# A minibinder against the C-terminal domain of a GreA/GreB protein

An isoleucine on a loop, surrounded by polar neighbors, offered a distinctive hydrophobic foothold on this target, a transcription elongation factor GreA/GreB C-terminal domain-containing protein from Flavobacteriaceae. The binder was a helical miniprotein of 64 residues. All structures and outcomes described here were computed, and none was tested experimentally.

Target sequence: MKHNELIIEENEFELLKKIINSPQKKTDNVYKQSVRRLENELKSAKILKNEEMPADIVRINSSITVKIEPNLIRDFKIVFPEKSNITQNKLSILSPMALALYGYSVNDEISWQFPSGINKIKILKVQ

Starting binder sequence: MSEEMRKVLEKLIEVYKQMVEVFASVYKKGDRKDAEFYFELFDFELKQLFNKFLRVFEEELKKQ

Predicted complex (target, then binder):
Amino acid sequence: MKHNELIIEENEFELLKKIINSPQKKTDNVYKQSVRRLENELKSAKILKNEEMPADIVRINSSITVKIEPNLIRDFKIVFPEKSNITQNKLSILSPMALALYGYSVNDEISWQFPSGINKIKILKVQ
Amino acid sequence: MSEEMRKVLEKLIEVYKQMVEVFASVYKKGDRKDAEFYFELFDFELKQLFNKFLRVFEEELKKQ
């Protein structure tokens, strides 16, 4: 992976802290794991102003293209929860997959536990 | 029914309709990884909405 520290915009930092600190009764294990990663990374995050943010980092309102093993290519946009619409490929920032991708950059890979097993998700493009 | 309860129930209906639409398309294409991708998205969305429904219901009971 390209970086060891989360680079995050100051207002998004405050939002993610609220998401992490929100009590989530009856949430599944995947959500908890995604939140746990971000909770740890936020402790040492590099906080920047919006105009200073690198363009290739996954953020709220990013449109991203990913490759999911073996060969699935998907485009989607990470949005605020009230803008979520899965038929339009708009994923809530609260979703485990969006949280798992948040803060990564182009060419980074994550591992994701699908029902059939663990598969890699590679970030191909961020806009 | 309260306005908050109505809104959460209407959103649940909306998301179930989205799920029918998406899986109708996914079954036509037959890509199993695509089906797993959308399963993950809907699984989370529906669980969050149902938990919100439970919270709204509990809060309204406390006002009794």
């Amino acid at each position: 992976m390209k970086h060891n520290e989360l680079i995050i915009e100051e207002n998004e930092f405050e939002l993610l802290k609220k998401i992490i600190n929100s009590p989530q009764k009856k949430t599944d294990n995947v959500y908890k794991q995604s939140v746990r990663r971000l909770e740890n990374e936020l402790k040492s995050a590099k906080i920047l102003k919006n105009e200073e943010m690198p363009a290739d980092i996954v953020r709220i309102n990013s449109s991203i293209t990913v490759k999911i093993e073996p060969n699935l290519i998907r485009d989607f946009k990470i949005v605020f929860p009230e803008k979520s619409n899965i038929t339009q490929n708009k994923l809530s920032i609260l979703s485990p997959m969006a949280l798992a991708l948040y803060g990564y950059s182009v060419n980074d890979e994550i591992s994701w536990q699908f029902p059939s097993g663990i598969n890699k998700i590679k970030i191909l493009k961020v806009q | 029914m309260s306005e908050e309860m109505r809104k959460v129930l209407e959103k649940l209906i909306e998301v179930y309709k989205q799920m029918v639409e998406v899986f109708a398309s996914v079954y036509k294409k037959g890509d199993r990884k695509d089906a797993e991708f959308y399963f993950e998205l809907f699984d989370f969305e529906l669980k969050q909405l149902f938990n919100k429904f439970l919270r709204v219901f509990e809060e309204e009971l406390k006002k009794q």

The binder's second helix supplied most of the interface. Binder Y38, L41 and F42 gathered around that isoleucine, target I86, while K33 and E36 reached target S116, and F44 lay against target L94, S95 and P96. Each design was compared with the parent, meaning the best design up to that point.

## Y38R/Q48G

Provided Y38R/Q48G was present, the binder's hold on the target was predicted to loosen. Binder Y38 had rested against target I86 and hydrogen-bonded to N89; arginine kept only the hydrogen bond. Glycine removed the faint contact of binder Q48 with target Q24. Although the first helix gained contacts with I86, binder L41 lost its own. Either the missing ring or a helix-weakening glycine could have been responsible.

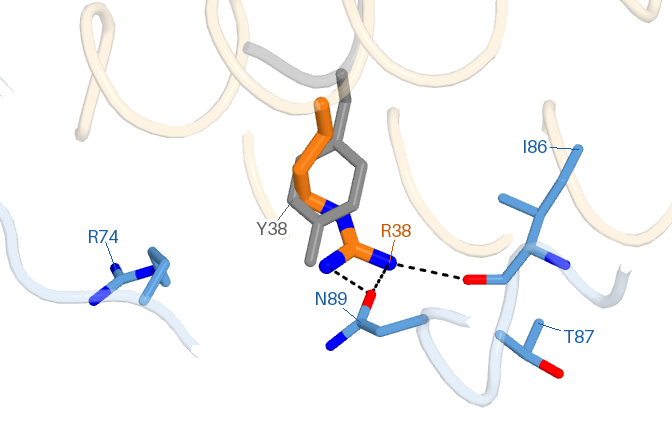
Y38R beside target R74, I86, T87 and N89, with the old side chain gray, the new one orange and target residues blue. Throughout, dashed lines are the polar contacts of just the one model drawn; the text goes by what most predictions agree on, which may be fewer bonds.

## K33Y/L41Y

Introduced into this binder, K33Y/L41Y was a large setback for predicted binding. Binder K33 had lain along target I68 and L72 while hydrogen-bonding to S116 and N119, and L41 had touched target I86 and L91. The variant could not be placed reliably, so any crowding by the two rings remained conjecture.

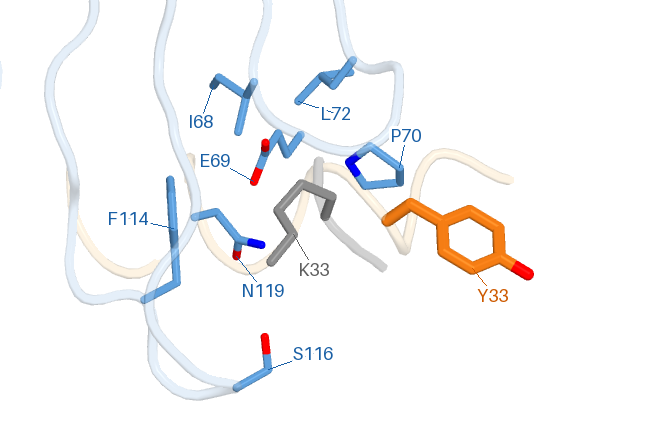
K33Y, overlaid on the parent's pose, near target I68, L72, S116 and N119.

## E36N/F39L

Our model estimated that E36N/F39L diminished binding. Binder E36 had contacted target F114 and P115 and hydrogen-bonded to S116, including its backbone, while F39 leaned on P115. No trustworthy arrangement emerged, but both replacements were smaller and may have fallen short of this loop.

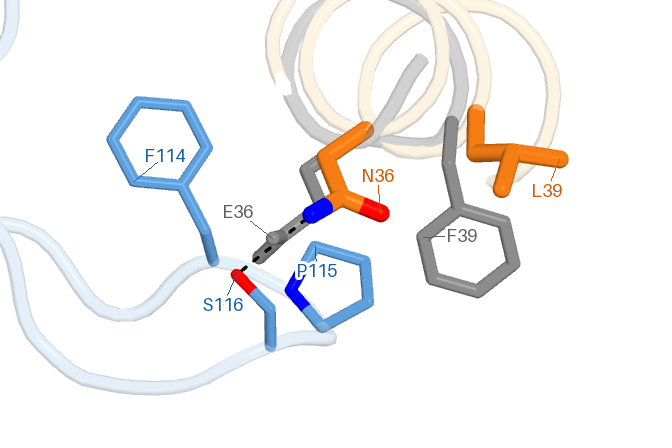
E36N/F39L with target F114, P115 and S116.

## Q48F

Once Q48F was made, the predicted interaction with the target was strengthened. Glutamine had only grazed target Q24, whereas phenylalanine settled against target L94, already a partner of binder F44. Extending this hydrophobic patch apparently outweighed the loss of the hydrogen bond between binder Y38 and target N89. This design became the parent.

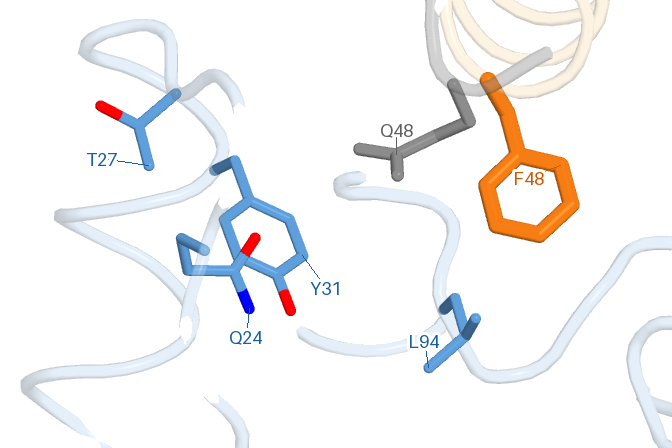
Q48F with target Q24, T27, Y31 and L94.

## Y38K/L41F

With Y38K/L41F, binding was judged likely to be comparable to the parent's. Binder F41 kept the leucine's contacts with target I86 and L91 and also reached S95 and M97. Binder K38, however, gave up I86 and brought a positive charge close to target R74. A gain may have offset a loss, and the pair was not carried forward.

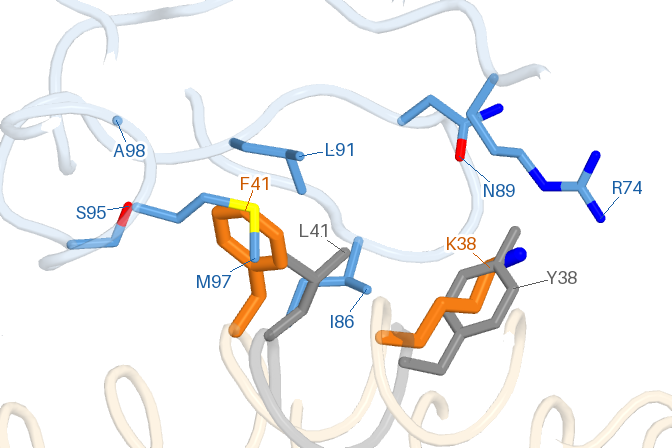
Y38K/L41F with target R74, I86, L91, S95 and M97.

## E36Y/E45L

With E36Y/E45L present, the binder's hold was expected to loosen sharply. Two binder glutamates had been hydrogen-bonding to target serines, E36 to S116 and E45 to S84. Tyrosine has a very different reach, and a leucine side chain cannot hydrogen-bond at all. Both links may have gone, though the modelled complex was too uncertain to tell.

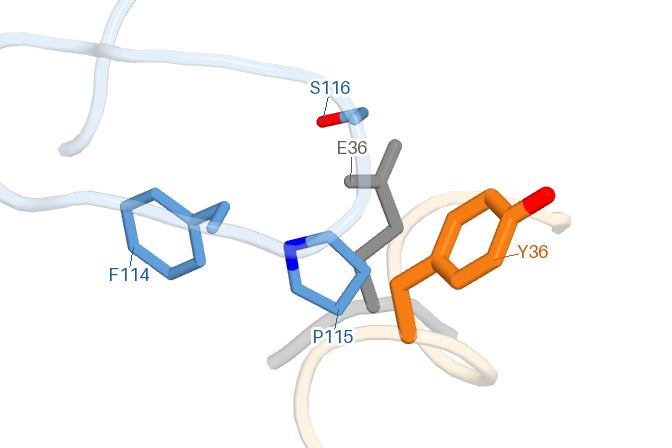
E36Y with target F114, P115 and S116.

## K33E/E36K

The charge swap K33E/E36K was a setback for modelled binding. Binder E33 retained target L72 but lost I68 and the hydrogen bonds to S116 and N119. Binder K36 touched target F114 and took over N119, leaving neither position bonded to S116. A new hydrogen bond from binder E40 to target W112 did not compensate, suggesting that the placement of each polar group mattered even with net charge unchanged.

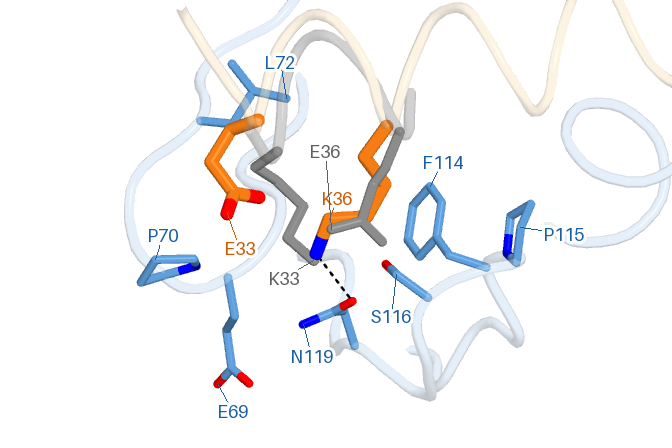
K33E/E36K with target L72, F114, S116 and N119.

## E36W/L41I

Our model estimated that E36W/L41I greatly diminished binding, and it offered no dependable geometry. Tryptophan replaced the binder carboxylate that had bonded to target S116, while isoleucine put a branch next to the helix backbone where leucine had met target I86 and L91. Either change in shape could have disturbed the fit.

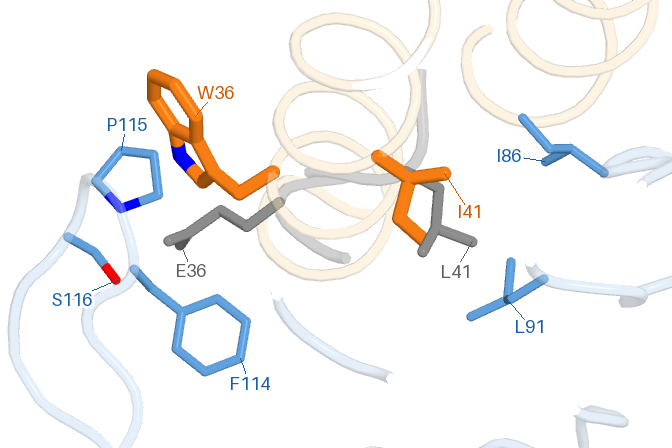
E36W/L41I with target I86, L91, F114, P115 and S116.

## N51D

Once N51D was made, the computed interaction was essentially preserved. Binder N51 had rested against target K26, whereas aspartate only brushed K25, and binder Y38 regained its hydrogen bond to target N89. No salt bridge formed with either lysine, perhaps explaining why the added charge brought no benefit. The parent was retained.

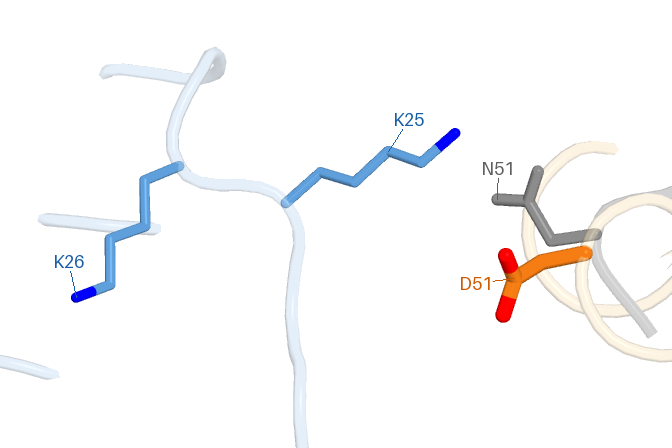
N51D with target K25 and K26.

## E36Q/Y38N

With E36Q/Y38N, binding was predicted to be poorer. Binder Q36 still hydrogen-bonded to target S116 but lost the backbone bond and the contacts with F114 and P115. Binder N38 traded target I86 for a hydrogen bond to R74, and F39 left target P115. The polar links that remained apparently could not replace the lost packing.

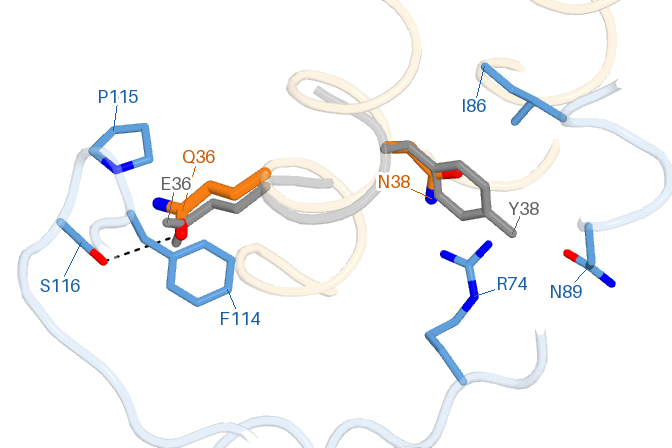
E36Q/Y38N with target R74, I86, F114, P115 and S116.

## E40Q/F44L

Provided E40Q/F44L was present, the predicted hold on the target loosened markedly. Binder E40 had lain against target M97 and F114, and F44 had spanned L94, S95 and P96. Leucine offers less surface than a ring and glutamine lacks the charge, but without a credible structure neither could be singled out.

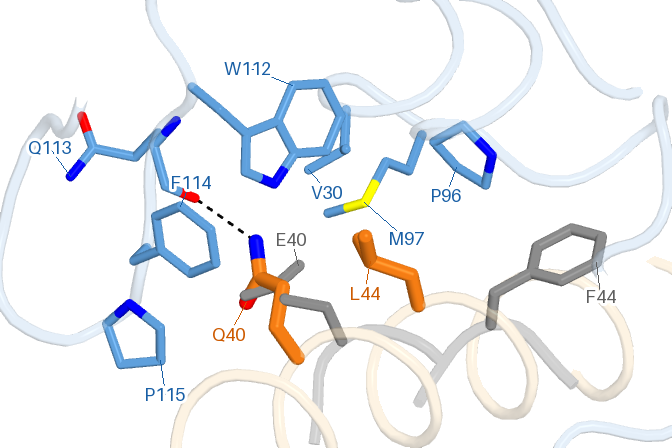
E40Q/F44L with target P96, M97, W112 and F114.

## K33L

Introduced alone, K33L was a severe setback for predicted binding and left the binder's placement uncertain. Leucine might have suited target I68 and L72, but it could not supply the hydrogen bonds to S116 and N119. Binder K33 therefore seemed to serve through both its long hydrocarbon stem and its amino tip, a combination also missing from the earlier tyrosine and glutamate variants.

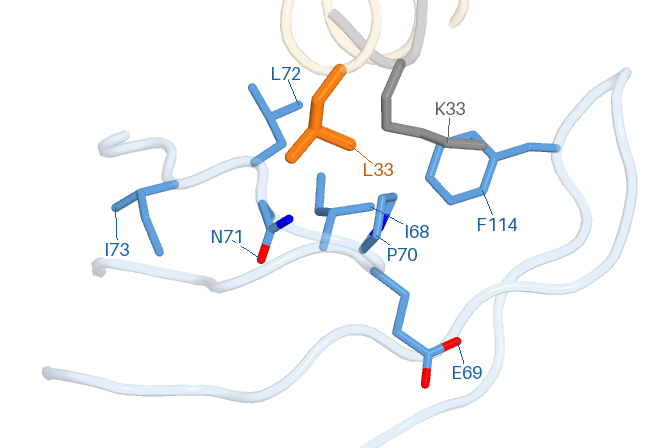
K33L, overlaid on the parent's pose, near target I68, L72 and F114.

## D34E/F37Y

Our model estimated that D34E/F37Y boosted binding. Binder E34 kept the aspartate's contact with target L72 and its salt bridge to R74. Binder Y37 preserved contacts with target I68, R74 and M97, exchanging F76 for L72, and binder R55 gained a hydrogen bond to target Q24. These conservative mutations may have refined the fit around R74, though their contributions could not be separated. Both passed into the new parent.

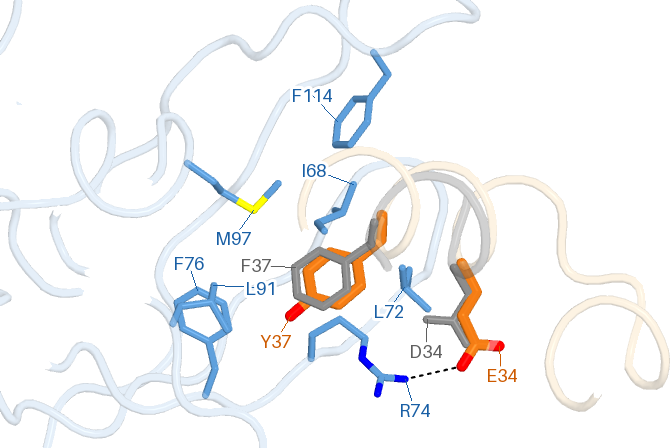
D34E/F37Y with target I68, L72, R74, F76 and M97.

## A24G/A35L

Once A24G/A35L was made, the modelled interaction was strengthened. Neither binder position, 24 in the first helix or 35 in the second, made steady contact with the target before or after. The contacts thus left the gain unexplained, although an adjustment within the binder's own fold was possible. The pair was carried forward.

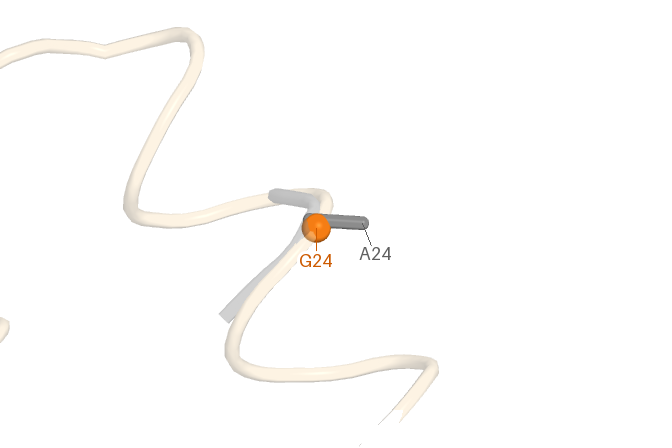
A24G, with no target residue near enough to be drawn.

## V22F/E34V

With V22F/E34V, binding was expected to be much poorer. Binder V34 still touched target L72 but lost both the packing and the salt bridge with R74. Binder F22 made no lasting contact where valine had skimmed target T87, and Q18 lost its hydrogen bond to target N85. Removing the arginine's acidic partner was a plausible cause, though the new ring may have contributed.

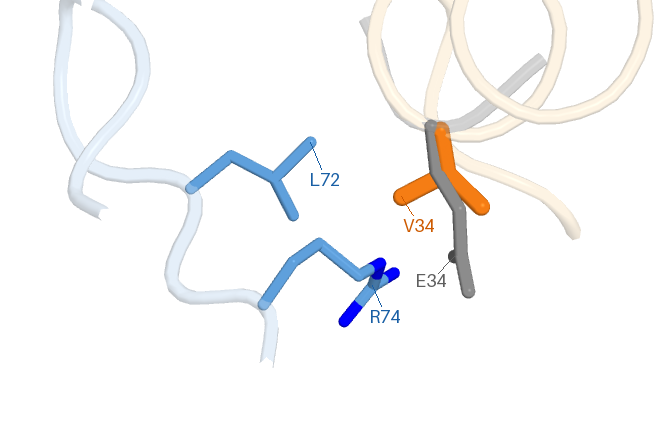
E34V with target L72 and R74.

## F39L/L41E

With F39L/L41E present, the binder's hold was computed to loosen. Binder L39 no longer reached target P115. Binder E41 still met target I86 and L91, but placing a carboxylate against these hydrophobic side chains probably cost favorable hydration. Binder Y37 also lost target I68, and a new hydrogen bond from Y38 to target R74 did not make up the deficit.

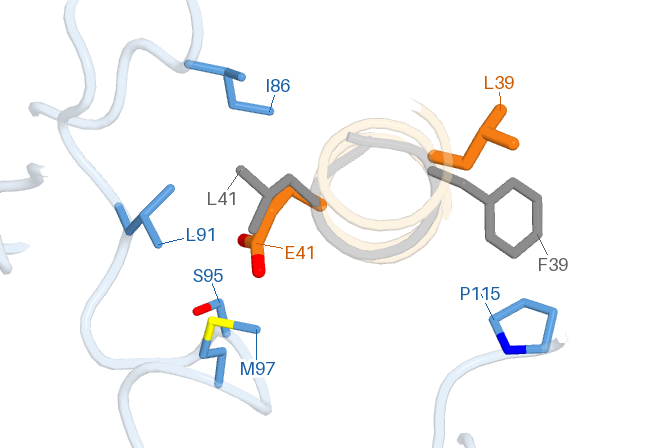
F39L/L41E with target I86, L91, M97 and P115.

## K17E/V22I

Introduced into the parent, K17E/V22I was a setback for predicted binding. Binder position 17 had no steady target contact in either form, while I22 pressed more fully against target T87 than valine had. Further contacts appeared, including binder F44 with target V30, so the interface did not account for the decline. The charge reversal might have acted within the binder.

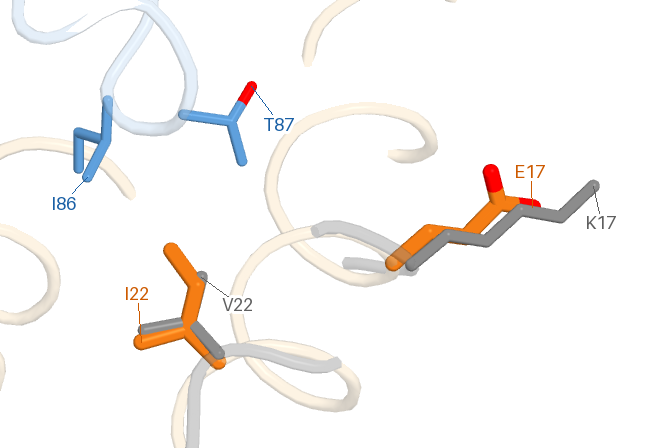
K17E/V22I with target I86 and T87.

## F42L/E45K

Our model estimated that F42L/E45K strongly diminished binding. Both binder positions still touched target I86, and K45 hydrogen-bonded to S84 as glutamate had. Nearby, however, binder K11 lost its bond to the backbone of target S84, and Q18 exchanged its bond to N85 for one to the backbone of I86. The first helix may have shifted against this loop, but that only partly explained so large a loss.

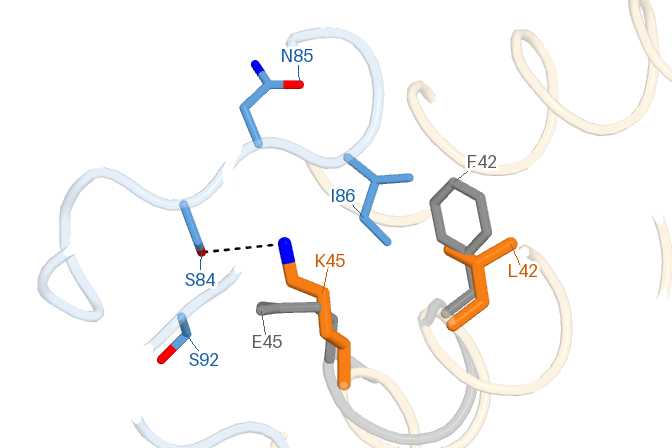
F42L/E45K with target S84, N85, I86 and S92.

## D31M/K47Y

Once D31M/K47Y was made, the predicted interaction was badly undermined. Binder D31, in the loop between the helices, had scarcely reached target L72, and K47 had no steady partner. These sparse contacts did not explain the result, and the variant could not be positioned with confidence. The two charged residues may have supported the binder's own structure.

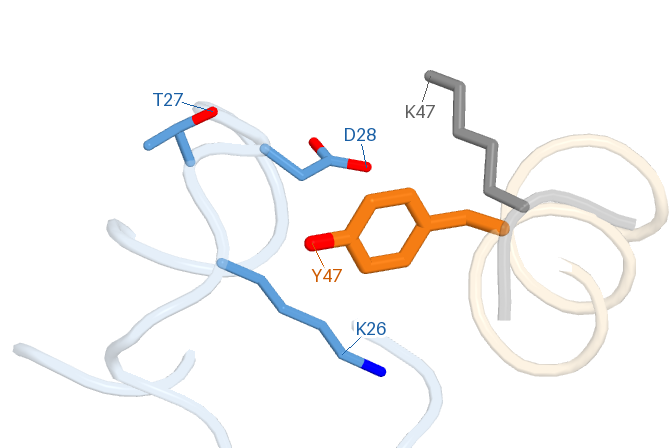
K47Y, overlaid on the parent's pose, near target K26, T27 and D28.

## What the target wants from a binder

The best design carried A24G/D34E/A35L/F37Y/Q48F. Its interface was modelled with confidence, and its predicted binding was far better than that of the starting binder.

Final binder sequence: MSEEMRKVLEKLIEVYKQMVEVFGSVYKKGDRKELEYYFELFDFELKFLFNKFLRVFEEELKKQ

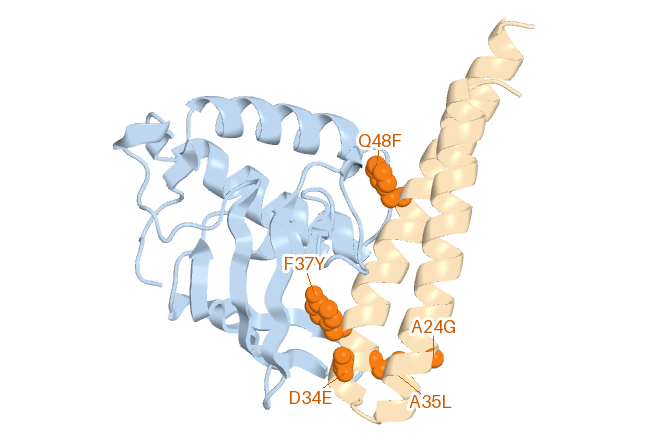
The final complex, with the target pale blue, the binder pale orange and side chains that differ from the start shown as orange spheres.

The predictions favored a second helix with a broad hydrophobic face. Binder Y38, L41 and F42 surrounded target I86, with phenylalanine tolerated at 41 in one paired design. Rings at binder 44 and 48 covered the patch around target L94, and Q48F was the only gain traced to a single mutation. Binder Y37 lay against target I68, R74 and M97, F39 against P115, and E40 against F114.

Around that face, the predictions favored specific polar partners: lysine at binder 33 for target S116 and N119, glutamate at 36 for S116, an acid at 34 for R74, and glutamate at 45 for S84. Binder K11 and Q18 added hydrogen bonds to the loop bearing I86. The pair G24 and L35 helped without touching the target.

The predictions argued against replacing K33 or E36, removing the acid at 34, charging position 41, or shrinking the rings at 39, 42 and 44. Only K33 among these was changed in isolation, so the other cautions rested on paired mutations. Additional contacts alone did not ensure better predicted binding, and positions with little or no target contact were not necessarily free to change.